Side-chain changes in a nanobody against a Sphingobacterium thioredoxin family protein

The nanobody covered a mostly helical surface of its target, a thioredoxin family protein from Sphingobacterium. A loop presented a glutamate and a leucine, the adjoining helix added glutamines and a lysine, and a second helical stretch offered a tyrosine among acidic and polar neighbours. All structures and binding effects described here were computed predictions, not measurements.

Target sequence: MKPFRKYLWNILALVFFSCQGEASYDAPQKVSIEPALSDYEFIDIAGARHLLNDVKAENKLLIFYDPEGLQSQQQIAEMKKSTQLADLIKEERLRVVAICPVGDLNDWNTYKNTIPAQWINGFDIKGEASKKEFFAIKSYPTLLLINENNELLKRDADFQSLLLALDK

Starting nanobody: QVQLVESGGGLVQPGGSLRLSCAASGFTVSENLMYWVRQAPGKGPEWLSHMTQNDGRKKYTDSVKGRFTISRDNAKNTLYLQMNSLKPDDTAVYYCVALLNLENPSVYWGQGTQVTVSS

Structure prediction before any mutation:
């Protein structure tokens, strides 16, 4: 028996008006560009402090993950099998920054081999990740594609969609 | 070769009990993160419970907490799910899932066992 891949989900909501309503309906305004994240601190496996702004790359793929969470582990496993992702990393066009914002240091360290050495593996030592509106963490995993200035390029549950946003 | 084989499913009346087994080969259950997952008809997979490697900490989703118990028998290399106070909503295919603590960790799924809770 071979393992099979987990299904990915996107949800859309529809809103209807009644025919006699006095309510005025305007389409929701979407912010097309979010503010750049100014700073965010994490520590690596060696305990060294890092600021996200100090991670230099043309593009960064952020993944906020729960090392005990099945959905996080399945997403990480899928990303590790992606030759497109591996090629982007090898070409230095992208860095992956994987941050654990849950549990304690011992739990995180127990699963350190989950994250490949080619990726950055960090822990949210100050507990700030879930409080940052820019990250918009509602569940794990949460993925964001950002540029060299930490400006949001795309947010999506499907990492393949994020890679396509790089157009190369 | 890694293998996970679930058994112990079947038809049971509401309020009844079942114990699911997951016989593992190719790896040691106690050294790996083990999960129970179910998939009801027309729904996506639902995580139910997991048991951490070595220290064996147990966690449960709210809908099964107090009714289901995850455990393992290291001598038999087997994971268990004891299911009590079963409800029709528990009807699903139940899967054993492992995150293998290899140099490059990976997720493996069993074939599943059917549980049907009906009068």
């Amino acid at each position: 028996m071979k393992p099979f891949r987990k299904y990915l989900w996107n949800i859309l909501a529809l809103v209807f008006f009644s025919c006699q309503g006095e309510a005025s309906y305007d389409a929701p305004q979407k912010v097309s560009i979010e503010p750049a994240l100014s700073d965010y601190e994490f520590i690596d496996i060696a305990g060294a402090r890092h600021l996200l702004n100090d991670v230099k790359a043309e593009n960064k793929l952020l993944i906020f993950y729960d090392p005990e969470g099945l959905q996080s582990q399945q997403q990480i496993a899928e990303m590790k099998k992606s030759t497109q992702l591996a090629d982007l990393i090898k070409e230095e066009r992208l860095r992956v920054v994987a941050i654990c914002p849950v549990g304690d240091l011992n739990d995180w360290n127990t699963y350190k081999n989950t994250i490949p050495a080619q990726w950055i593996n960090g822990f949210d030592i100050k507990g700030e990740a879930s409080k940052k509106e820019f990250f918009a963490i509602k569940s794990y995993p949460t993925l964001l594609l950002i540029n060299e200035n930490n400006e949001l390029l795309k947010r999506d549950a499907d990492f393949q969609s994020l890679l396509l946003a790089l157009d190369k | 070769q890694v293998q996970l084989v679930e058994s112990g499913g079947g038809l049971v009346q509401p309020g009844g009990s079942l114990r699911l087994s997951c016989a593992a080969s190719g790896f040691t259950v106690s050294e790996n993160l083990m999960y129970w997952v179910r998939q009801a008809p027309g729904k996506g997979p639902e995580w139910l419970s997991h048991m951490t490697q070595n220290d064996g900490r147990k966690k449960y989703t709210d809908s099964v907490k107090g009714r289901f118990t995850i455990s393992r028998d290291n001598a038999k290399n087997t994971l268990y799910l004891q299911m009590n106070s079963l409800k029709p909503d528990d009807t699903a295919v139940y899967y054993c899932v492992a995150l293998l603590n290899l140099e490059n960790p990976s997720v493996y799924w069993g074939q599943g066992t059917q549980v049907t809770v009906s009068s």

Residues are numbered sequentially along each chain, not by an antibody scheme. Each design was made from the template, meaning the best sequence up to that point. Changed residues always belong to the nanobody.

Design 1. Arg57Gly + Glu103Asp + Pro105Met + Tyr108Phe was made on the starting nanobody. Arg57 in CDR2 had formed salt bridges with target Glu68 and Asp107. In CDR3, Pro105 had rested on target Asn113 and Thr114, Glu103 had grazed Asn113, and Tyr108 had lacked a steady partner. The combination was predicted to impair binding. The pose shifted, the bridges from position 57 vanished, and Met105 made only glancing contacts. Losing a rigid proline may have loosened CDR3, although no change was isolated.

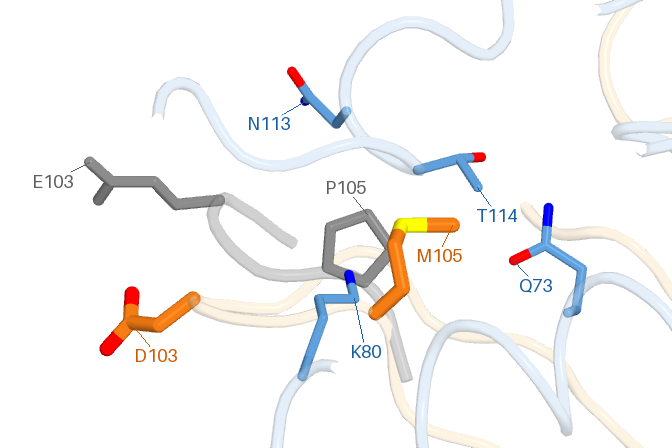
Pro105Met and Glu103Asp (old side chains gray, new ones orange) near target Gln73, Lys80, Asn113 and Thr114 (blue). These views use one predicted model apiece and draw its polar contacts as dashes; some don't hold up in repeat predictions, and the text doesn't count them.

Design 2. Arg57Asp alone reversed the charge of the residue bridging to target Glu68 and Asp107. By the model, this nanobody was more likely to bind, and it became the template. Asp57 had no steady target contact, and the pose shifted. The contacts did not explain why giving up salt bridges should help.

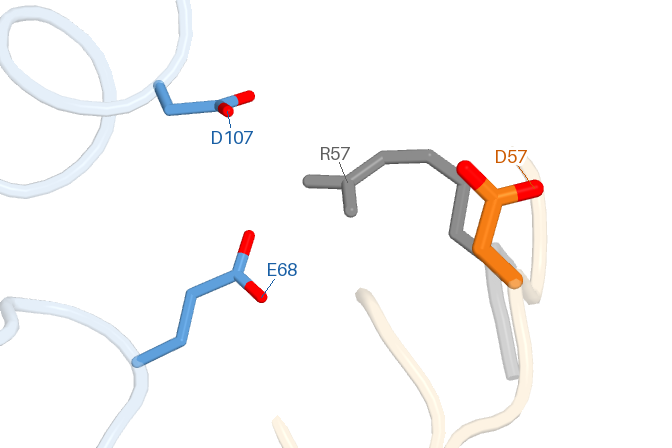
Arg57Asp beside target Glu68 and Asp107.

Design 3. Leu33Gln + Leu99Phe replaced a CDR1 leucine lying against target Glu68 and Tyr111 and a CDR3 leucine lying against target Gln73 and Tyr111. The pair was predicted to be very harmful. No reliable pose emerged, so new contacts could not be assigned. A polar glutamine may have covered the tyrosine ring poorly, or phenylalanine may have been too bulky.

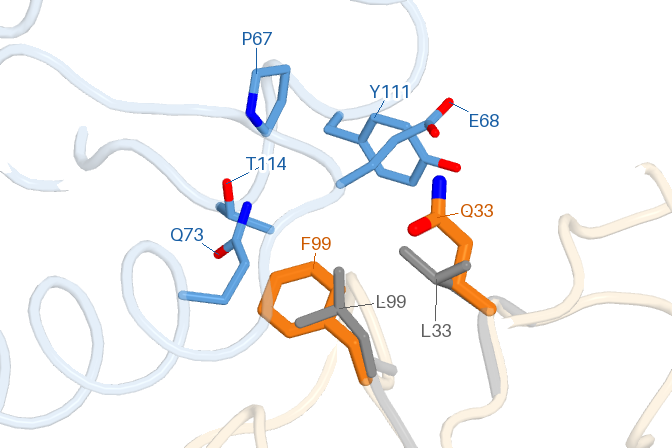
Leu99Phe and Leu33Gln, overlaid on the template pose, with target Glu68, Gln73 and Tyr111.

Design 4. Lys59Tyr + Val97Lys altered a CDR2 lysine paired with target Glu68 and a CDR3 valine touching target Leu70. Predicted binding was severely impaired, and the nanobody could not be placed with confidence. Plausible causes were the loss of the salt bridge, the arrival of a charge beside a nonpolar leucine, or both.

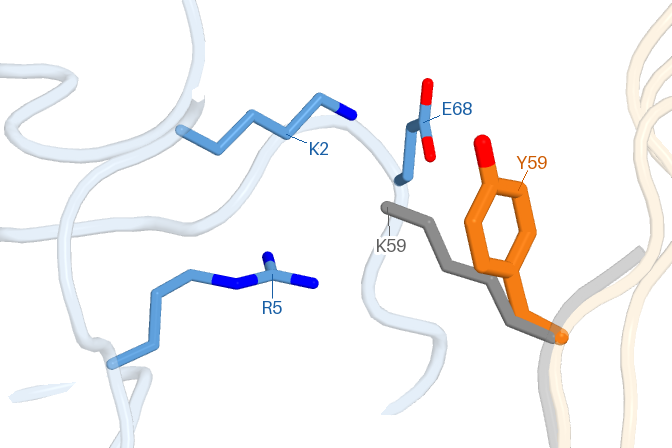
Lys59Tyr, overlaid on the template pose, with target Lys2, Arg5 and Glu68.

Design 5. His50Trp + Val107Ile enlarged a CDR2 histidine hydrogen-bonded to target Glu68 and a CDR3 valine in contact with target Gln73. The model made this design far less likely to bind and settled on no dependable pose. Tryptophan, the more drastic substitution, may have crowded the glutamate, but it was not tested separately.

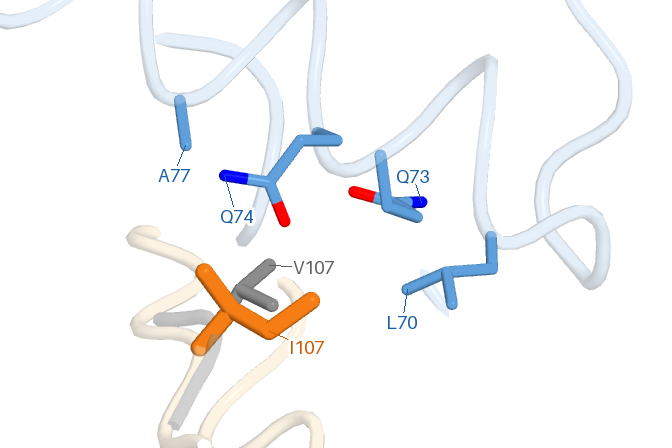
Val107Ile, overlaid on the template pose, with target Leu70, Gln73, Gln74 and Ala77.

Design 6. Tyr35His + Asn101Phe + Leu102Phe + Asn104Asp spanned CDR1 and CDR3. Tyr35 had hydrogen-bonded to the backbone of target Glu68 while leaning on Leu70. Asn101 had bonded to the backbone of target Thr110, Leu102 had brushed target Asn113, and Asn104 had made no lasting contact. These changes were predicted to be strongly harmful. His35 kept the Leu70 contact but lost the hydrogen bond, Phe101 met target Tyr111, Phe102 had no steady partner, and Asp104 bridged to target Lys80. The lost backbone bonds may have outweighed the gains.

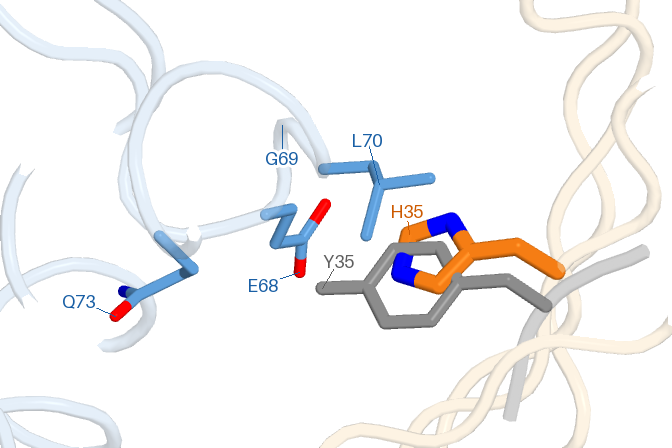
Tyr35His beside target Glu68, Gly69, Leu70 and Gln73.

Design 7. Gln53Pro + Asn101Leu removed two amides: Gln53 in CDR2 had lightly touched target Thr110 and Tyr111, and Asn101 had bonded to the Thr110 backbone. The pair was predicted to improve binding and was carried forward. Both new side chains packed against Tyr111. Nonpolar cover for this ring was probably worth more than the hydrogen bond, though the share of each change was unknown.

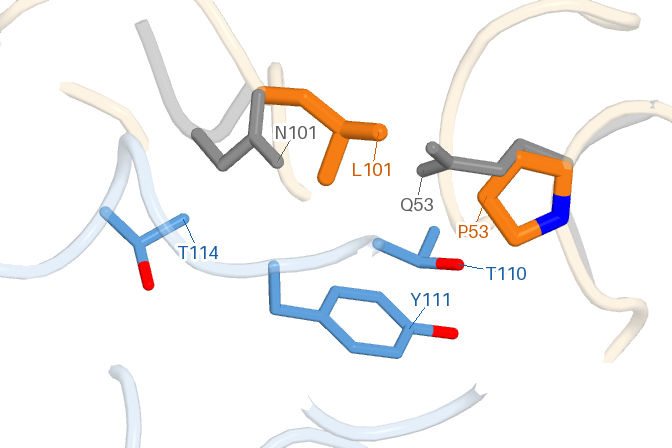
Asn101Leu and Gln53Pro with target Thr110, Tyr111 and Thr114, the earlier nanobody overlaid on the new pose.

Design 8. Tyr35Val + Leu99Tyr + Ser106His + Val107Phe shortened the tyrosine on target Glu68 and Leu70 and enlarged three CDR3 residues. On the target, Leu99 had contacted Gln73, Tyr111 and Thr114, Ser106 had skimmed Ala77 and Lys80, and Val107 had met Gln73 and Gln74. Binding became much less likely, by the model, and no trustworthy pose was found. Valine could not supply the tyrosine's hydrogen bond, and three new rings may have overfilled the space along the helix.

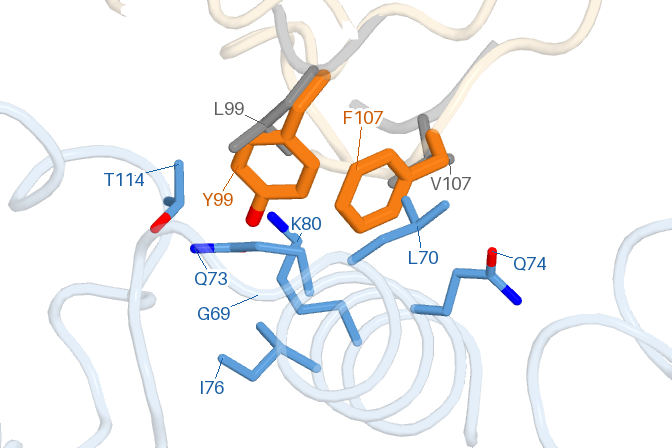
Leu99Tyr and Val107Phe, overlaid on the template pose, with target Leu70, Gln73, Gln74, Lys80 and Thr114.

Design 9. Thr52Arg + Asp57Arg added positive charge to CDR2, where Thr52 had only just reached target Glu68 and Tyr111 and Asp57 had no regular partner. The changes were predicted to be harmless but of no clear benefit, and the template was retained. In a shifted pose, Arg52 bridged to target Glu68 and Asp107, while Arg57 stayed unengaged. Nanobody Pro105 gained contacts as Leu99 and Leu102 lost some, so gains and losses may have cancelled.

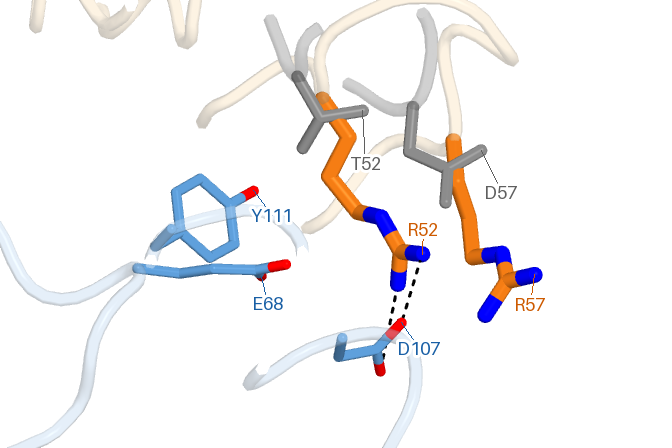
Thr52Arg and Asp57Arg near target Glu68, Asp107 and Tyr111.

Design 10. Thr52Lys + Leu102Asp + Asn104Asp + Val107Ile changed the same threonine and three CDR3 residues. Leu102 had lain against target Asn113, Asn104 had grazed target Lys80, and Val107 had contacted target Gln73 and Gln74. Predicted to be helpful, the set became the new template. Lys52 formed salt bridges with target Glu68 and Asp107, and Ile107 extended its packing to target Leu70. Both aspartates made only faint contact, while the backbone of nanobody Pro105 gained a hydrogen bond to Lys80. Charge pairing and fuller nonpolar packing were likely contributors, but could not be separated.

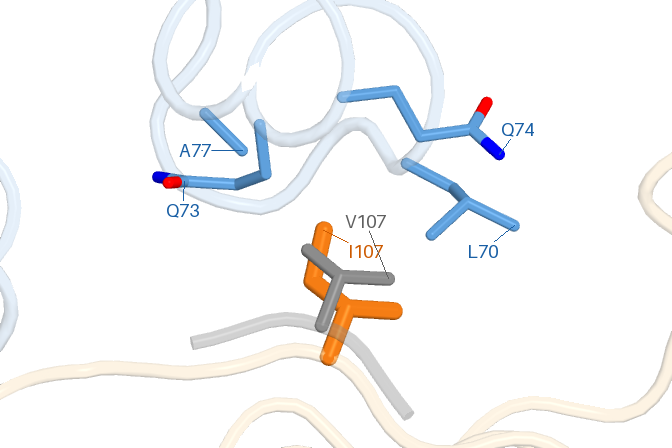
Val107Ile beside target Leu70, Gln73, Gln74 and Ala77.

Design 11. Leu33Gly + Tyr35Phe + Asp102Tyr + Ile107Val trimmed three side chains and enlarged one. On the target, Leu33 had covered Glu68 and Tyr111, Tyr35 had held the Glu68 backbone and Leu70, Asp102 had brushed Asn113, and Ile107 had spanned Leu70, Gln73 and Gln74. The design was less likely to bind, by the model. Phe35 still packed but made no hydrogen bond, Gly33 scarcely reached Tyr111, Val107 lost Leu70, and nanobody Lys52 parted from Glu68. New contacts, including a hydrogen bond from Tyr102 to Asn113, apparently did not compensate.

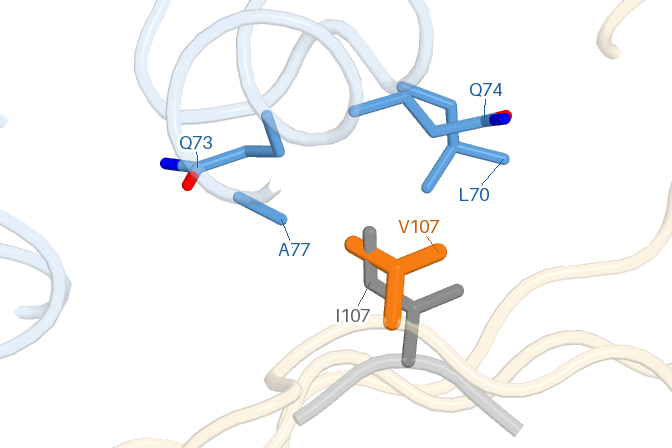
Ile107Val beside target Leu70, Gln73, Gln74 and Ala77.

Design 12. Tyr35Thr + Pro53Ile + Leu101Gln + Asp102Met replaced the tyrosine on target Glu68 and Leu70, two residues covering target Tyr111, and the aspartate near target Asn113. A large impairment of binding was predicted. Ile53 and Gln101 still met Tyr111, and the Met102 backbone bonded to Asn113. However, Thr35 hardly reached Leu70, the pose moved, and nanobody Lys59 lost its bridge to Glu68. A weaker hold on the target loop was a likely cause.

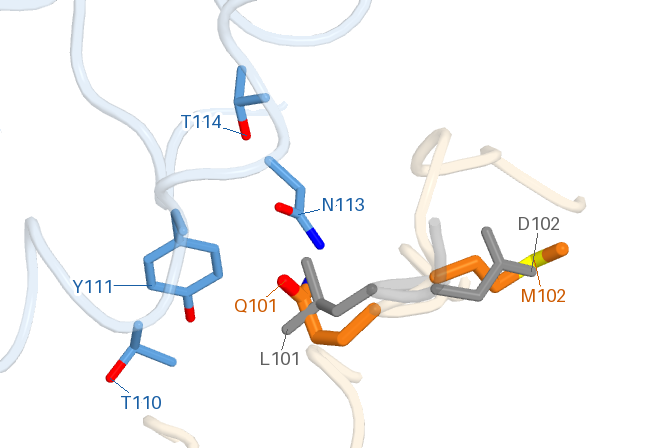
Leu101Gln and Asp102Met near target Thr110, Tyr111, Asn113 and Thr114.

Design 13. Leu33Val + Tyr35Met + Pro53Ser + Leu99Phe involved all three CDRs, at residues that together had touched target Glu68, Leu70, Gln73 and Tyr111. The combination was predicted to be highly harmful, and its pose was too uncertain to interpret. Losing the tyrosine hydroxyl, thinning the cover on Tyr111 or adding bulk at position 99 could each have contributed.

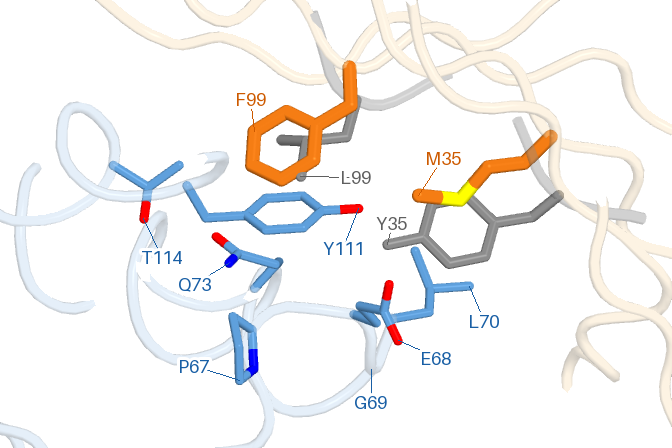
Leu99Phe and Tyr35Met, overlaid on the template pose, with target Glu68, Leu70, Gln73 and Tyr111.

Design 14. Leu99Thr put a smaller, polar residue where leucine had rested on target Gln73. The change was predicted to be essentially neutral and was not adopted. Thr99 kept that contact. Nanobody Asp102 and Asp104 gained polar interactions with target Asn113 and Lys80, respectively, while nanobody Pro105 lost its hold. Position 99 therefore seemed not to need the full leucine side chain.

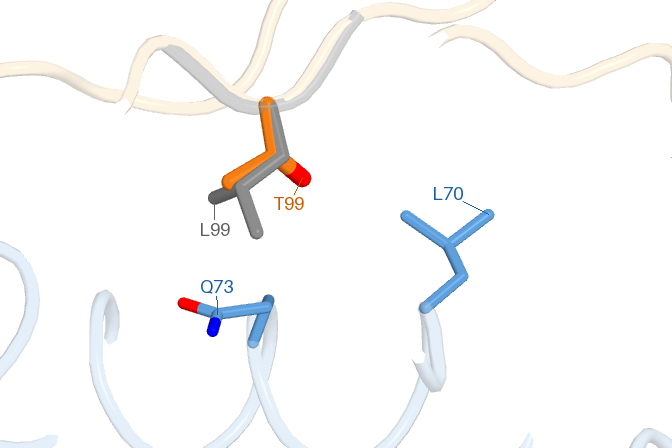
Leu99Thr with target Leu70 and Gln73, the earlier nanobody overlaid on the new pose.

Design 15. Lys52Arg + Asp55Ser + Asp57Arg + Glu103Asp exchanged the lysine bridging to target Glu68 and Asp107, along with three residues lacking steady contacts. By the model, binding was about as likely as before, so the template stood. Arg52 preserved both bridges, and Arg57 added one to Asp107. The acidic patch may already have had enough positive partners.

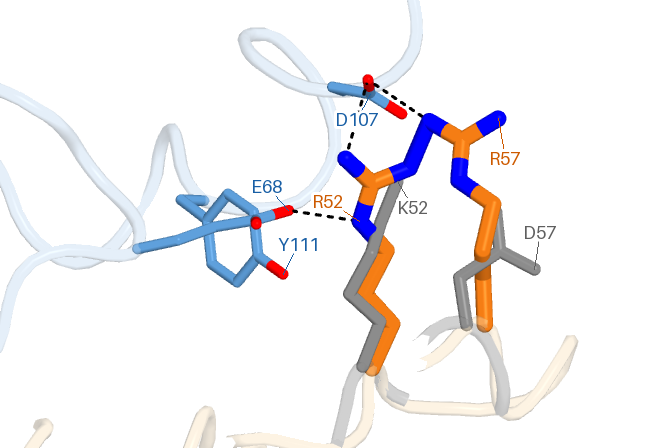
Lys52Arg and Asp57Arg near target Glu68, Asp107 and Tyr111.

Design 16. Tyr35Lys alone replaced the residue that had bonded to the backbone of target Glu68 and lain against Leu70. It was predicted to impair binding greatly. Lys35 merely grazed Glu68, the pose shifted, and nanobody Val97 came away from Leu70. A flexible, charged chain apparently could not stand in for the ring and hydroxyl, even beside a glutamate.

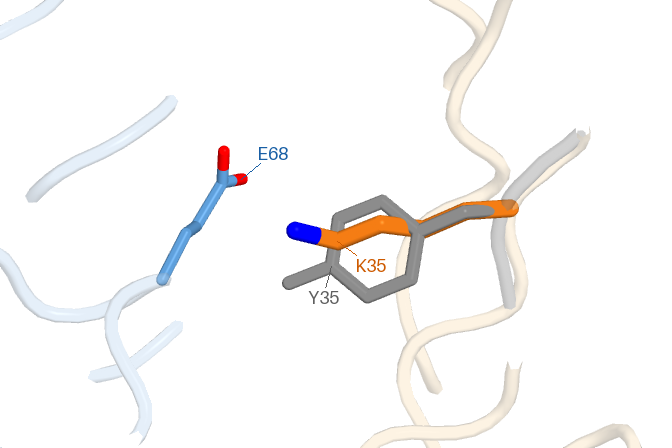
Tyr35Lys with target Glu68, the earlier nanobody overlaid on the new pose.

The best sequence overall was design 10, which the model found far more likely to bind than the starting nanobody. It carried Thr52Lys + Gln53Pro + Arg57Asp + Asn101Leu + Leu102Asp + Asn104Asp + Val107Ile.

Final nanobody: QVQLVESGGGLVQPGGSLRLSCAASGFTVSENLMYWVRQAPGKGPEWLSHMKPNDGDKKYTDSVKGRFTISRDNAKNTLYLQMNSLKPDDTAVYYCVALLLDEDPSIYWGQGTQVTVSS

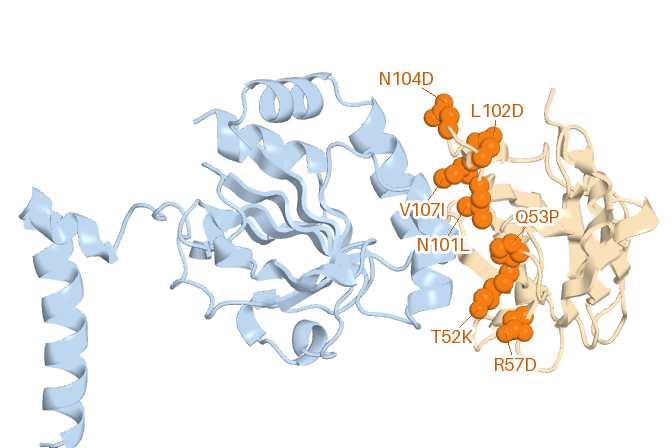
The final complex, with the target pale blue, the nanobody pale orange and side chains that differ from the start as orange spheres.

The predictions favored a binder that held the target loop through both polar and nonpolar contacts. The clearest preference was for nanobody Tyr35, with its hydrogen bond to the backbone of target Glu68 and its ring on Leu70. Every design that replaced it fared worse, although only lysine was tested alone. Nanobody His50, Lys59 and a lysine or arginine at position 52 surrounded target Glu68, with position 52 also reaching Asp107. Aspartate was preferred to arginine at position 57 in the only direct comparison, and further positive charge in CDR2 brought no evident gain.

Around this centre, the predictions favored moderately sized nonpolar side chains: nanobody Leu33, Pro53 and Leu101 on target Tyr111, nanobody Val97 and Ile107 joining framework Trp109 on target Leu70, and nanobody Pro105 on target Asn113 and Thr114. Position 99 accepted leucine or threonine. On the weaker evidence of combined changes, the substitutions to avoid were aromatic rings at 99, tryptophan at 50, a charge at 97, loss of Lys59, and smaller or polar residues at 33.